Target, the PTB domain engulfment adapter from Acorus (possibly a single domain of it): MASSPTTFTSSSPAPAVPQNGRDAVYVAAVPLRVAGGPAQMMMSAAHNLNLWDLQHYMVALKPPSPHNQIIVYDFQPQNPEDVWVAIAALSSQSVPGVVLERNLKRLPSKSCWFVGLLRPEGLEVAKEFNRLWPTDLKIGHHDCRHYTDGNTFVSSGME

Starting binder, a 64-residue minibinder: SFMSAEAKMKLKALAKQLEEMLEMIKKAAKENDDDEDDEEKKELIEMIDELEKMLEKIKEIVEN

Folding the sequences together gives this model.
């Protein structure tokens, strides 16, 4: 992830669900952040206008207890801190993207939703989905939300 | 590359808001010129310059 998720201490984590030995699949959303200065001002103006979906979506695979390593996948621009990349993205142009894998110890405390249990082969399915995912990112057409919808659809028992 | 009318409209709105923010910053900088030290003035000038570059790029995208 280009930036760390915003973390707050006041709310409870996403609701625990029965897992029956399977990983729980969640989607999390955090506000898009950029490094300060002029890029921060541009993103603030974009947020104020409320004309774009400026949330960053990610997939989290939470193993059952006692395992505590949550696998996180997301799809983001390769250089999310670059103001010119941000301008291109906001103008509905394709920018170079990347699918990343990270590990967390805890789910985000806000804006995190259970979407289903991971299929028995779901981890391998999710990894294959990541490998085949086209990485040209275009806000509103092929972005982090489309990625999370697709990955969770193929990797979980949701439908 | 072709940009939709919707995308162009969104960028025009962004450019307008950035212009307003830039004018407010310039006005504040002019009003506080006697009270700021050299480092604060340098940082403010650099911010104004970068915002102007960003605004010009956005206008170029919208017009082309």
């Amino acid at each position: 992830m280009a930036s760390s998720p915003t973390t707050f201490t006041s709310s409870s984590p996403a609701p625990a669900v029965p897992q029956n030995g399977r990983d729980a699949v969640y989607v999390a959303a955090v506000p898009l952040r950029v490094a300060g200065g002029p890029a921060q001002m541009m993103m603030s103006a974009a947020h104020n206008l409320n004309l774009w979906d400026l949330q960053h979506y990610m997939v989290a695979l939470k193993p059952p207890s006692p395992h505590n390593q949550i696998i996180v996948y997301d799809f983001q621009p390769q250089n999310p801190e670059d103001v010119w990349v941000a301008i291109a993205a906001l103008s509905s142009q394709s920018v170079p993207g990347v699918v990343l894998e990270r590990n967390l110890k805890r789910l985000p405390s806000k804006s995190c939703w259970f979407v289903g249990l991971l299929r028995p082969e779901g981890l391998e399915v999710a990894k294959e989905f990541n490998r085949l995912w086209p990485t040209d990112l275009k806000i509103g057409h092929h972005d982090c939300r489309h990625y999370t919808d697709g990955n969770t659809f193929v990797s979980s028992g949701m439908e | 590359s072709f940009m939709s009318a919707e995308a162009k409209m969104k960028l025009k709105a962004l450019a307008k808001q950035l212009e307003e923010m830039l004018e407010m910053i310039k006005k504040a900088a002019k009003e506080n010129d006697d009270d700021e030290d050299d480092e604060e003035k340098k940082e403010l000038i650099e911010m104004i310059d970068e915002l102007e570059k960003m605004l010009e790029k956005i206008k170029e995208i919208v017009e082309n």

The target site is largely hydrophobic. Helices supply P38, M41, M42, A45, A46, L49, V83, W84, I87, L90 and S91, and loops add G37, L51, W52 and S92. The binder meets it with two helices. Both chains have an L51, so its owner is always named.

All structures and binding effects here are computed, and however plausible, none has been measured. Each trial is compared with the baseline, the best design so far, and every substitution is in the binder.

Is the target predicted to be bound less tightly after L11→I/L18→E/L51→Y/I61→G? In the binder's first helix, L11 touches target S91 and L18 touches M42. In its second, L51 lies against target P38 and M41, while I61 grazes I87, S91 and Q93. Yes, less tightly, the prediction says. No reliable pose emerges. A charge beside a methionine and a helix-loosening glycine are both plausible costs.

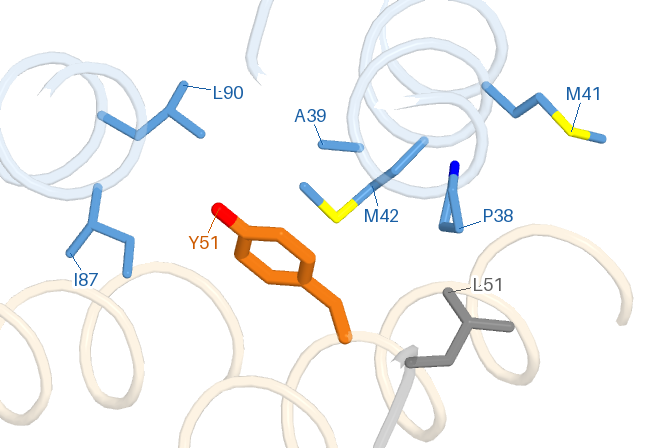
Binder L51→Y near target P38, M41 and M42, with the old side chain gray, the new one orange and target residues blue. In every panel, a dashed line is a polar contact in that particular model; only those that persist from model to model count as bonds in the text.

Would you expect L11→Q/I58→L to destabilise the complex? L11 contacts target S91, and I58, in the second helix, contacts I87. Yes, it is likely destabilised. The placement becomes uncertain. Leucine keeps position 58 hydrophobic, so the polar glutamine is the likelier cause.

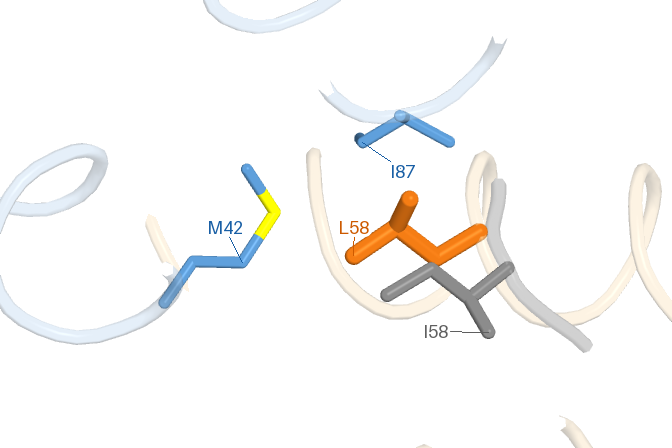
Binder I58→L with target M42 and I87, overlaid on the baseline pose.

Up, down, or flat: binding after A13→I/L18→W/M21→K/I25→L? Along the first helix, A13 meets target L49, L18 meets M42, and M21 and I25 share M41. Down, as modelled. With no dependable pose, one can only suspect that tryptophan crowds the methionine patch or that lysine suits it poorly.

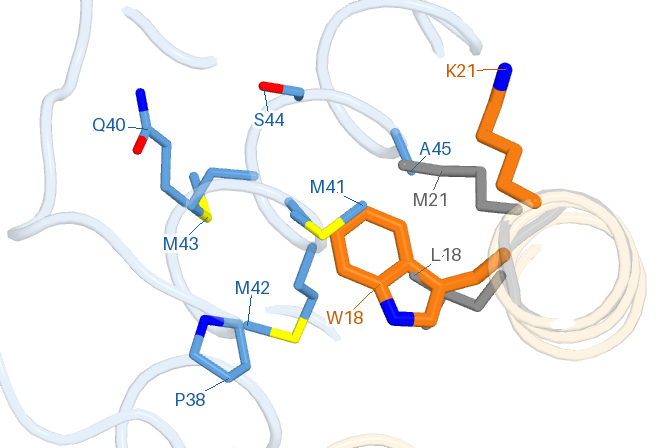
Binder L18→W/M21→K with target M41, M42 and A45, overlaid on the baseline pose.

Does L18→S/M21→Y/M54→K/I61→V do anything to binding at all? L18 and M21 cover target M42 and M41, second-helix M54 reaches P38, M42, V83 and I87, and I61 makes only glancing contact. Yes, it is predicted to weaken it. The binder has no clear placement. Serine and lysine may both be poor partners for the nonpolar surface around target M42.

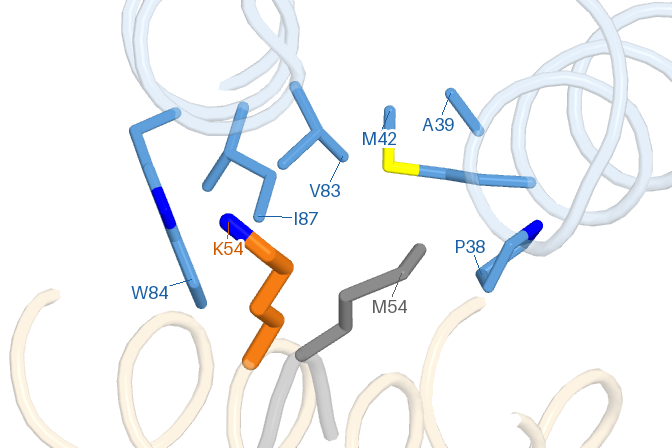
Binder M54→K with target P38, M42, V83 and I87, overlaid on the baseline pose.

Is the A13→G/L51→I variant predicted to bind more weakly than the baseline, or more strongly? A13 touches target L49, and binder L51 touches P38 and M41. More weakly, most likely. The model cannot settle on a pose. Glycine removes a side chain, isoleucine branches closer to the backbone, and both favor a helix less than the residues they replace.

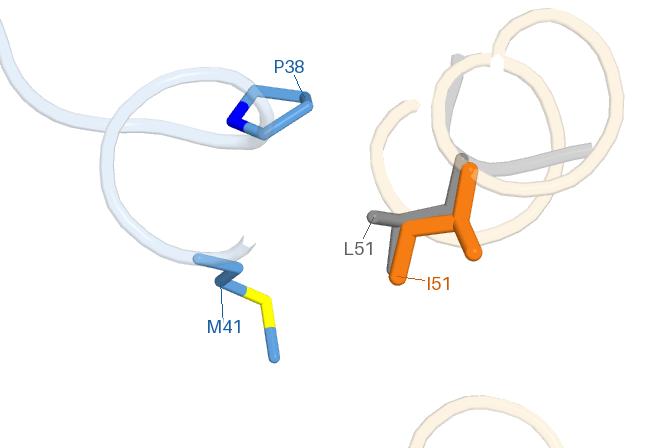
Binder L51→I with target P38 and M41, overlaid on the baseline pose.

Is the target expected to be held less tightly after L14→V/I61→H? First-helix L14 nestles among target A45, A46, L49 and W52, while I61 skims the edge of the site. Yes, a looser hold is predicted. No trustworthy pose results. Valine may be too short to fill leucine's place, though the histidine could also contribute.

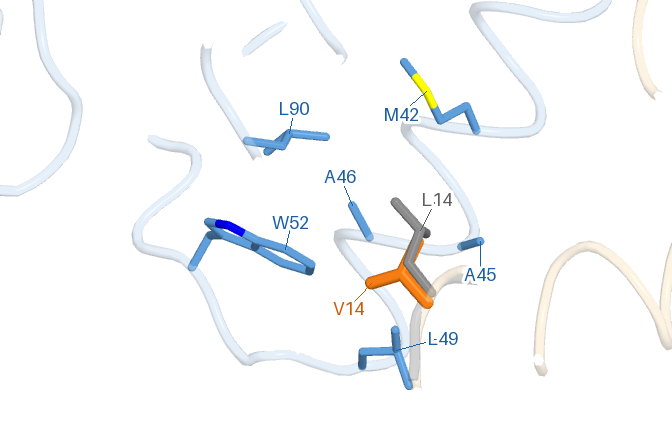
Binder L14→V with target A45, A46, L49 and W52, overlaid on the baseline pose.

Would you expect A13→I/M21→E to destabilise the complex? A13 rests on target L49 and M21 on M41. No, the complex is likely stabilised, and this pair enters the baseline. I13 reaches target L51 as well as L49, and E21 still touches M41, presumably through its nonpolar stem. Binder M3 picks up target S91, while Q17 loses its packing with A45 and M47 with M41. Wider coverage of the target leucines may explain the gain, but neither substitution is tested alone.

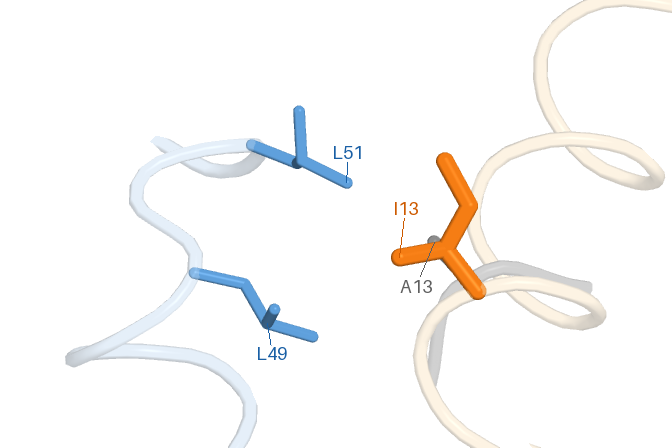
Binder A13→I with target L49 and L51.

Up, down, or flat: binding after M47→F/M54→A? In the second helix, M47 now has no steady partner, and M54 touches target P38, M42 and V83. Up, by prediction, so both are carried forward. F47 lies against target G37, P38 and M41, while A54 keeps only V83. Binder E50 gains target V83, K53 gains W84 and I58 gains M42, though binder L51 loses P38. The ring probably suits the flat glycine–proline surface, and the small alanine may let the helix settle differently.

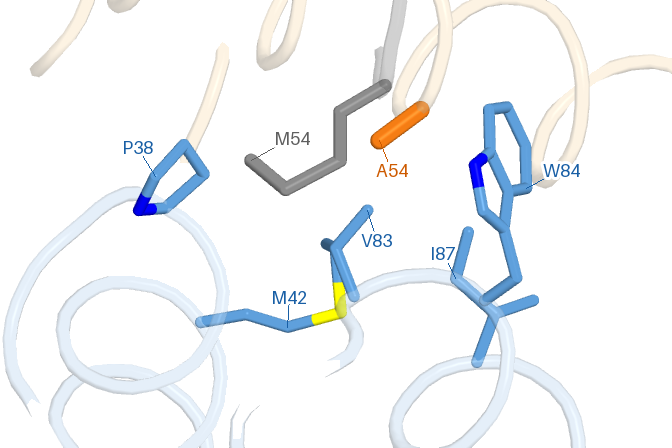
Binder M54→A with target P38, M42, V83 and I87.

Does M3→L/A7→Q/E21→Q/K57→Y do anything to binding? M3, in the binder's opening loop, touches target S91, first-helix A7 brushes S92, E21 meets M41, and second-helix K57 lies on W84 and I87. Not really: it is predicted to be neutral, and the baseline stays. L3, Q21 and Y57 keep the same partners, and Q7 only grazes target S91 and S92. Binder L18 gains target A45 and binder L51 regains P38, but L11 loses a contact with L90. The charge at 21 appears dispensable.

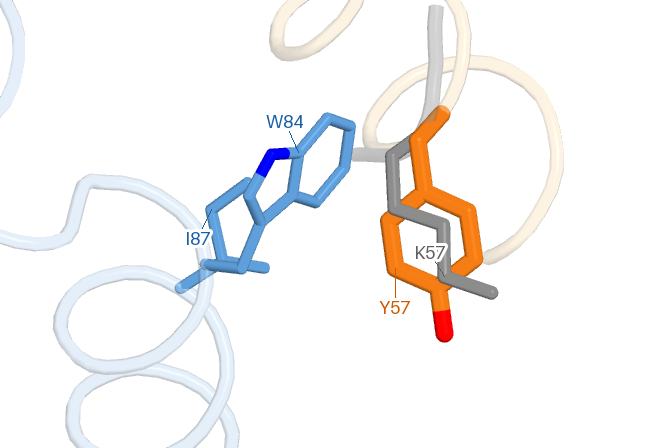
Binder K57→Y with target W84 and I87.

Would the K57→Y/I58→L variant be expected to bind more weakly or more strongly? K57 contacts target W84 and I87, and I58 contacts M42 and I87. Probably neither, so the baseline stands. Y57 keeps both partners, L58 retains just a light touch on I87, and binder L11 gains target W52. Lysine's long stem may already do what the ring can. The tolerance of L58 here also points toward L11→Q in the earlier pairing, although the background differs.

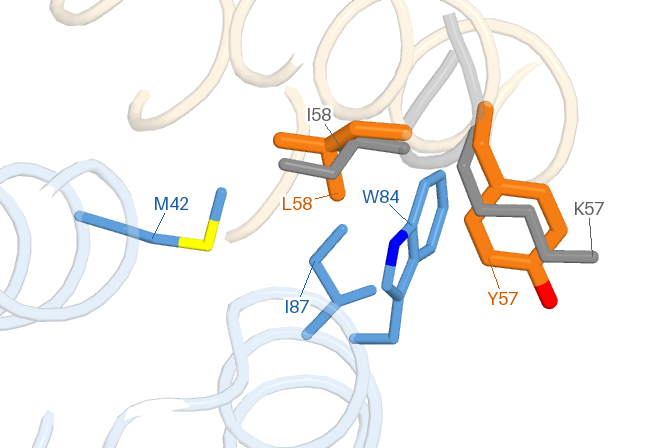
Binder K57→Y/I58→L with target M42, W84 and I87.

Is the target predicted to be bound less tightly after A7→K/K10→R/L51→M/I61→M? First-helix K10 hydrogen-bonds to the backbone of target L51 and leans on that residue and W52. Binder L51 touches target M41, while A7 and I61 are peripheral. Yes, far less tightly in the model. No reliable pose remains, and the contacts do not explain so large a drop from mostly mild substitutions.

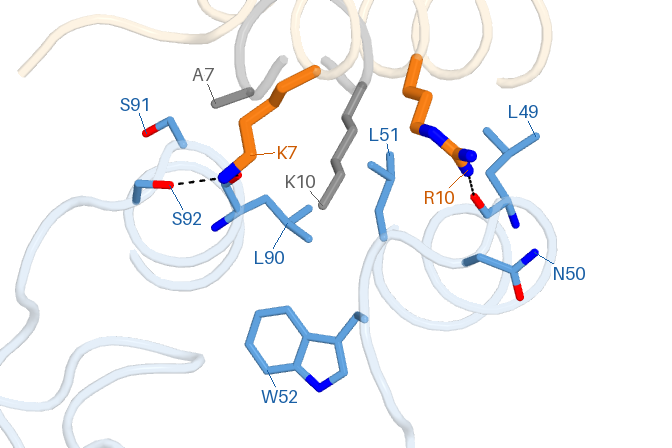
Binder A7→K/K10→R with target L51, W52, S91 and S92.

Would you expect L11→I/A54→Y to destabilise the complex? L11 sits against target L90 and S91, and A54 against V83. Yes, it is likely destabilised severely. The pose becomes uncertain. A rigid tyrosine may not fit where alanine and flexible methionine do, and isoleucine's branching may disturb the packing at 11.

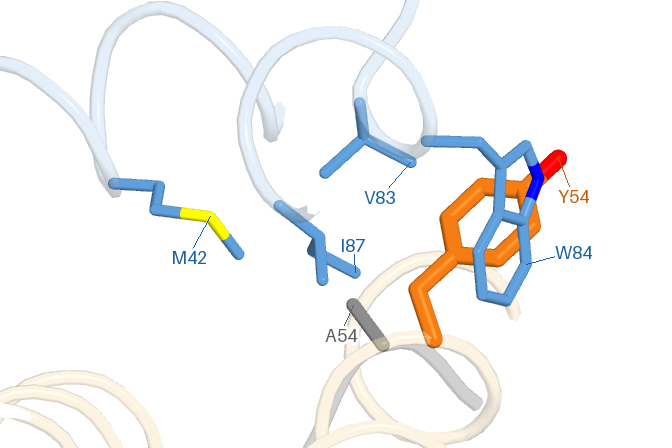
Binder A54→Y with target M42, V83, W84 and I87, overlaid on the baseline pose.

Up, down, or flat: binding after M3→L/K10→R/Q17→H/K53→A? M3 touches target S91, K10 holds the target's L51–W52 loop, first-helix Q17 skims A45 and L49, and second-helix K53 meets W84. Up, as computed, and all four join the baseline. L3, R10 and A53 keep their predecessors' contacts, including the backbone hydrogen bond. H17 settles on target L49, which I13 and L14 give up. Binder L11 gains target W52, and binder L51 regains P38. The benefit may come from this repacking, and arginine alone is unlikely to explain the earlier drop.

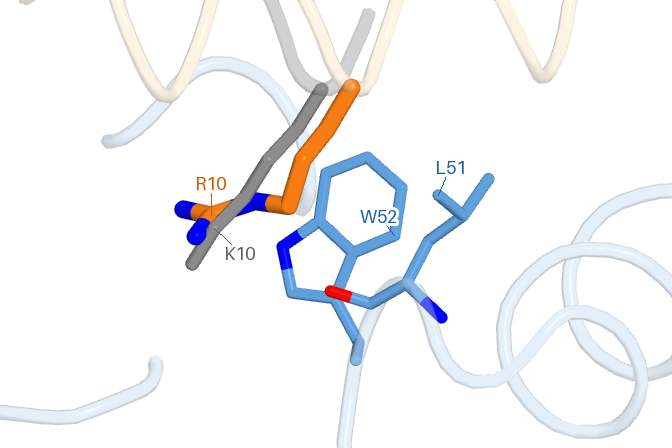
Binder K10→R with target L51 and W52.

Does R10→E/L11→Y/A53→E/I61→V do anything to binding? R10 bonds to the backbone of target L51, L11 touches W52, L90 and S91, A53 meets W84, and I61 grazes I87 and S91. Yes, it is predicted to weaken it sharply. No convincing pose is found. Glutamate cannot donate arginine's hydrogen bond, and tyrosine may overfill leucine's space.

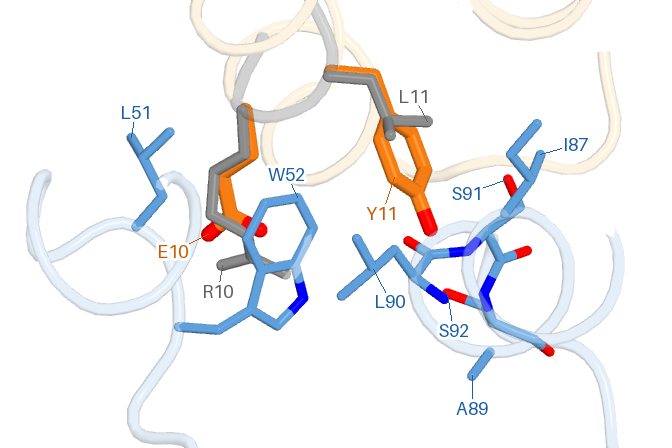
Binder R10→E/L11→Y with target L51, W52, L90 and S91, overlaid on the baseline pose.

Is the L11→I/L18→N/E21→S/L51→H variant predicted to bind more weakly or more strongly? L11 contacts target W52, L90 and S91, while binder L18, E21 and L51 converge on M41, with the two leucines also reaching M42 and P38 respectively. Much more weakly, most likely. The binder cannot be placed with confidence. Polar replacements probably strip the nonpolar cover from target M41.

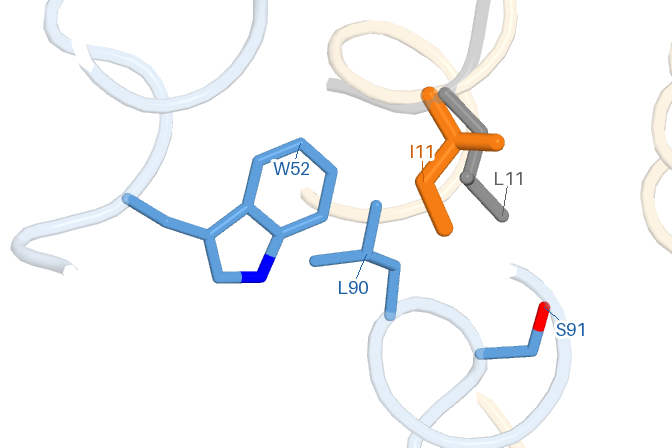
Binder L11→I with target W52, L90 and S91, overlaid on the baseline pose.

Is the target expected to be bound less tightly after E20→R/D37→S? Neither first-helix E20 nor loop residue D37 has a steady target contact. No, about equally tightly by prediction, and the baseline is kept. R20 and S37 find no steady partner either, which probably explains why the shift in charge matters so little.

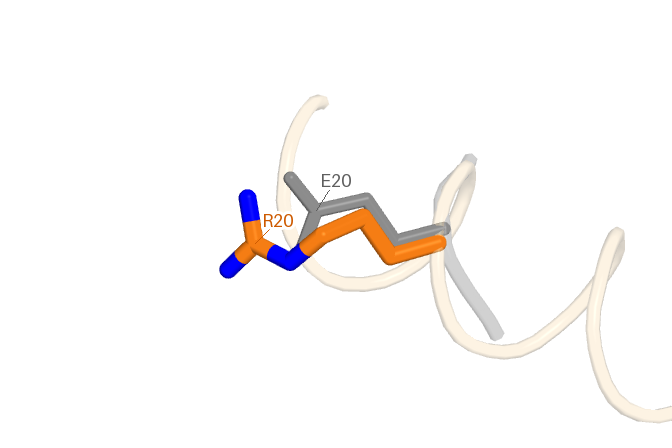
Binder E20→R, with no target residue close enough to be drawn.

Would you expect R10→L/L11→T to destabilise the complex? R10 grips target L51 and W52, and L11 lies against W52, L90 and S91. Yes, it is likely destabilised greatly. No dependable pose survives. Leucine's side chain offers no hydrogen bond, and threonine is shorter and more polar than the leucine it replaces, so both may loosen this end of the interface.

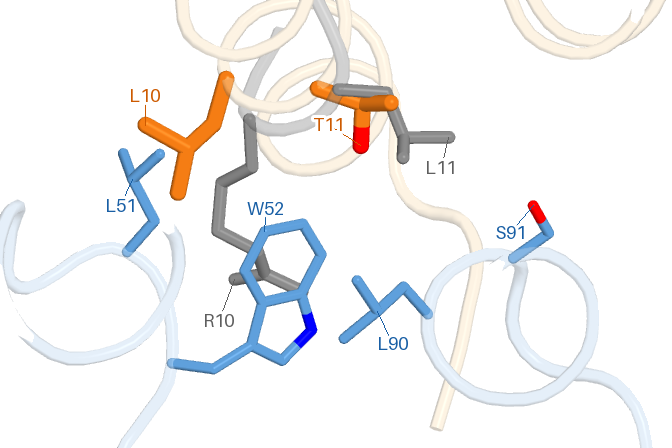
Binder R10→L/L11→T with target L51, W52, L90 and S91, overlaid on the baseline pose.

The best design overall carries M3→L/K10→R/A13→I/Q17→H/M21→E/M47→F/K53→A/M54→A. It has a confidently modelled interface and is predicted to bind far better than the start.

Final binder: SFLSAEAKMRLKILAKHLEEELEMIKKAAKENDDDEDDEEKKELIEFIDELEAALEKIKEIVEN

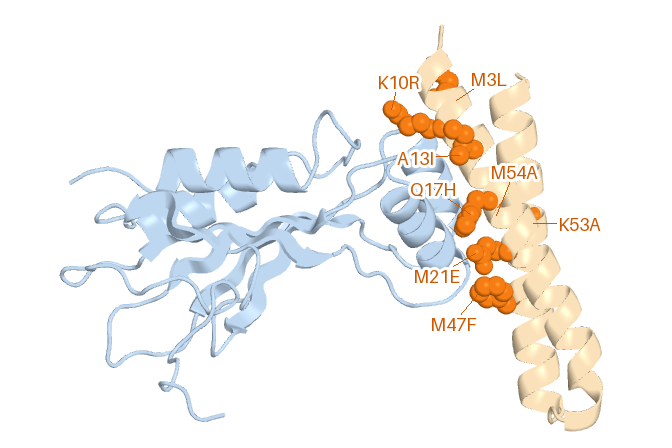
The final complex, with the target pale blue, the binder pale orange and the side chains that differ from the start as orange spheres.

The predictions favor broad nonpolar packing plus one polar anchor, though substitutions always come in groups, so each preference is an inference. The anchor is a long hydrogen-bond donor at binder position 10, arginine or lysine, reaching the backbone of target L51. Binder leucines 11, 14, 18 and 51 cover target W52, L90, A45, A46, M41, M42 and P38, and every variant that replaces one is predicted to bind worse. The same holds for binder I61, despite its slight contact.

Around this core, the models favor isoleucine at 13 and histidine at 17 beside target L51 and L49, phenylalanine at 47 over G37 and P38, and alanine at 53 and 54 against W84 and V83. Positions 3, 57 and 58 accept some variety, 21 takes glutamate or glutamine, and 20 and 37 seem to matter little. The things to avoid are losing the donor at 10, making the core leucines polar, bulkier or branched near the backbone, putting lysine or tyrosine at 54, and placing glycine in the helices.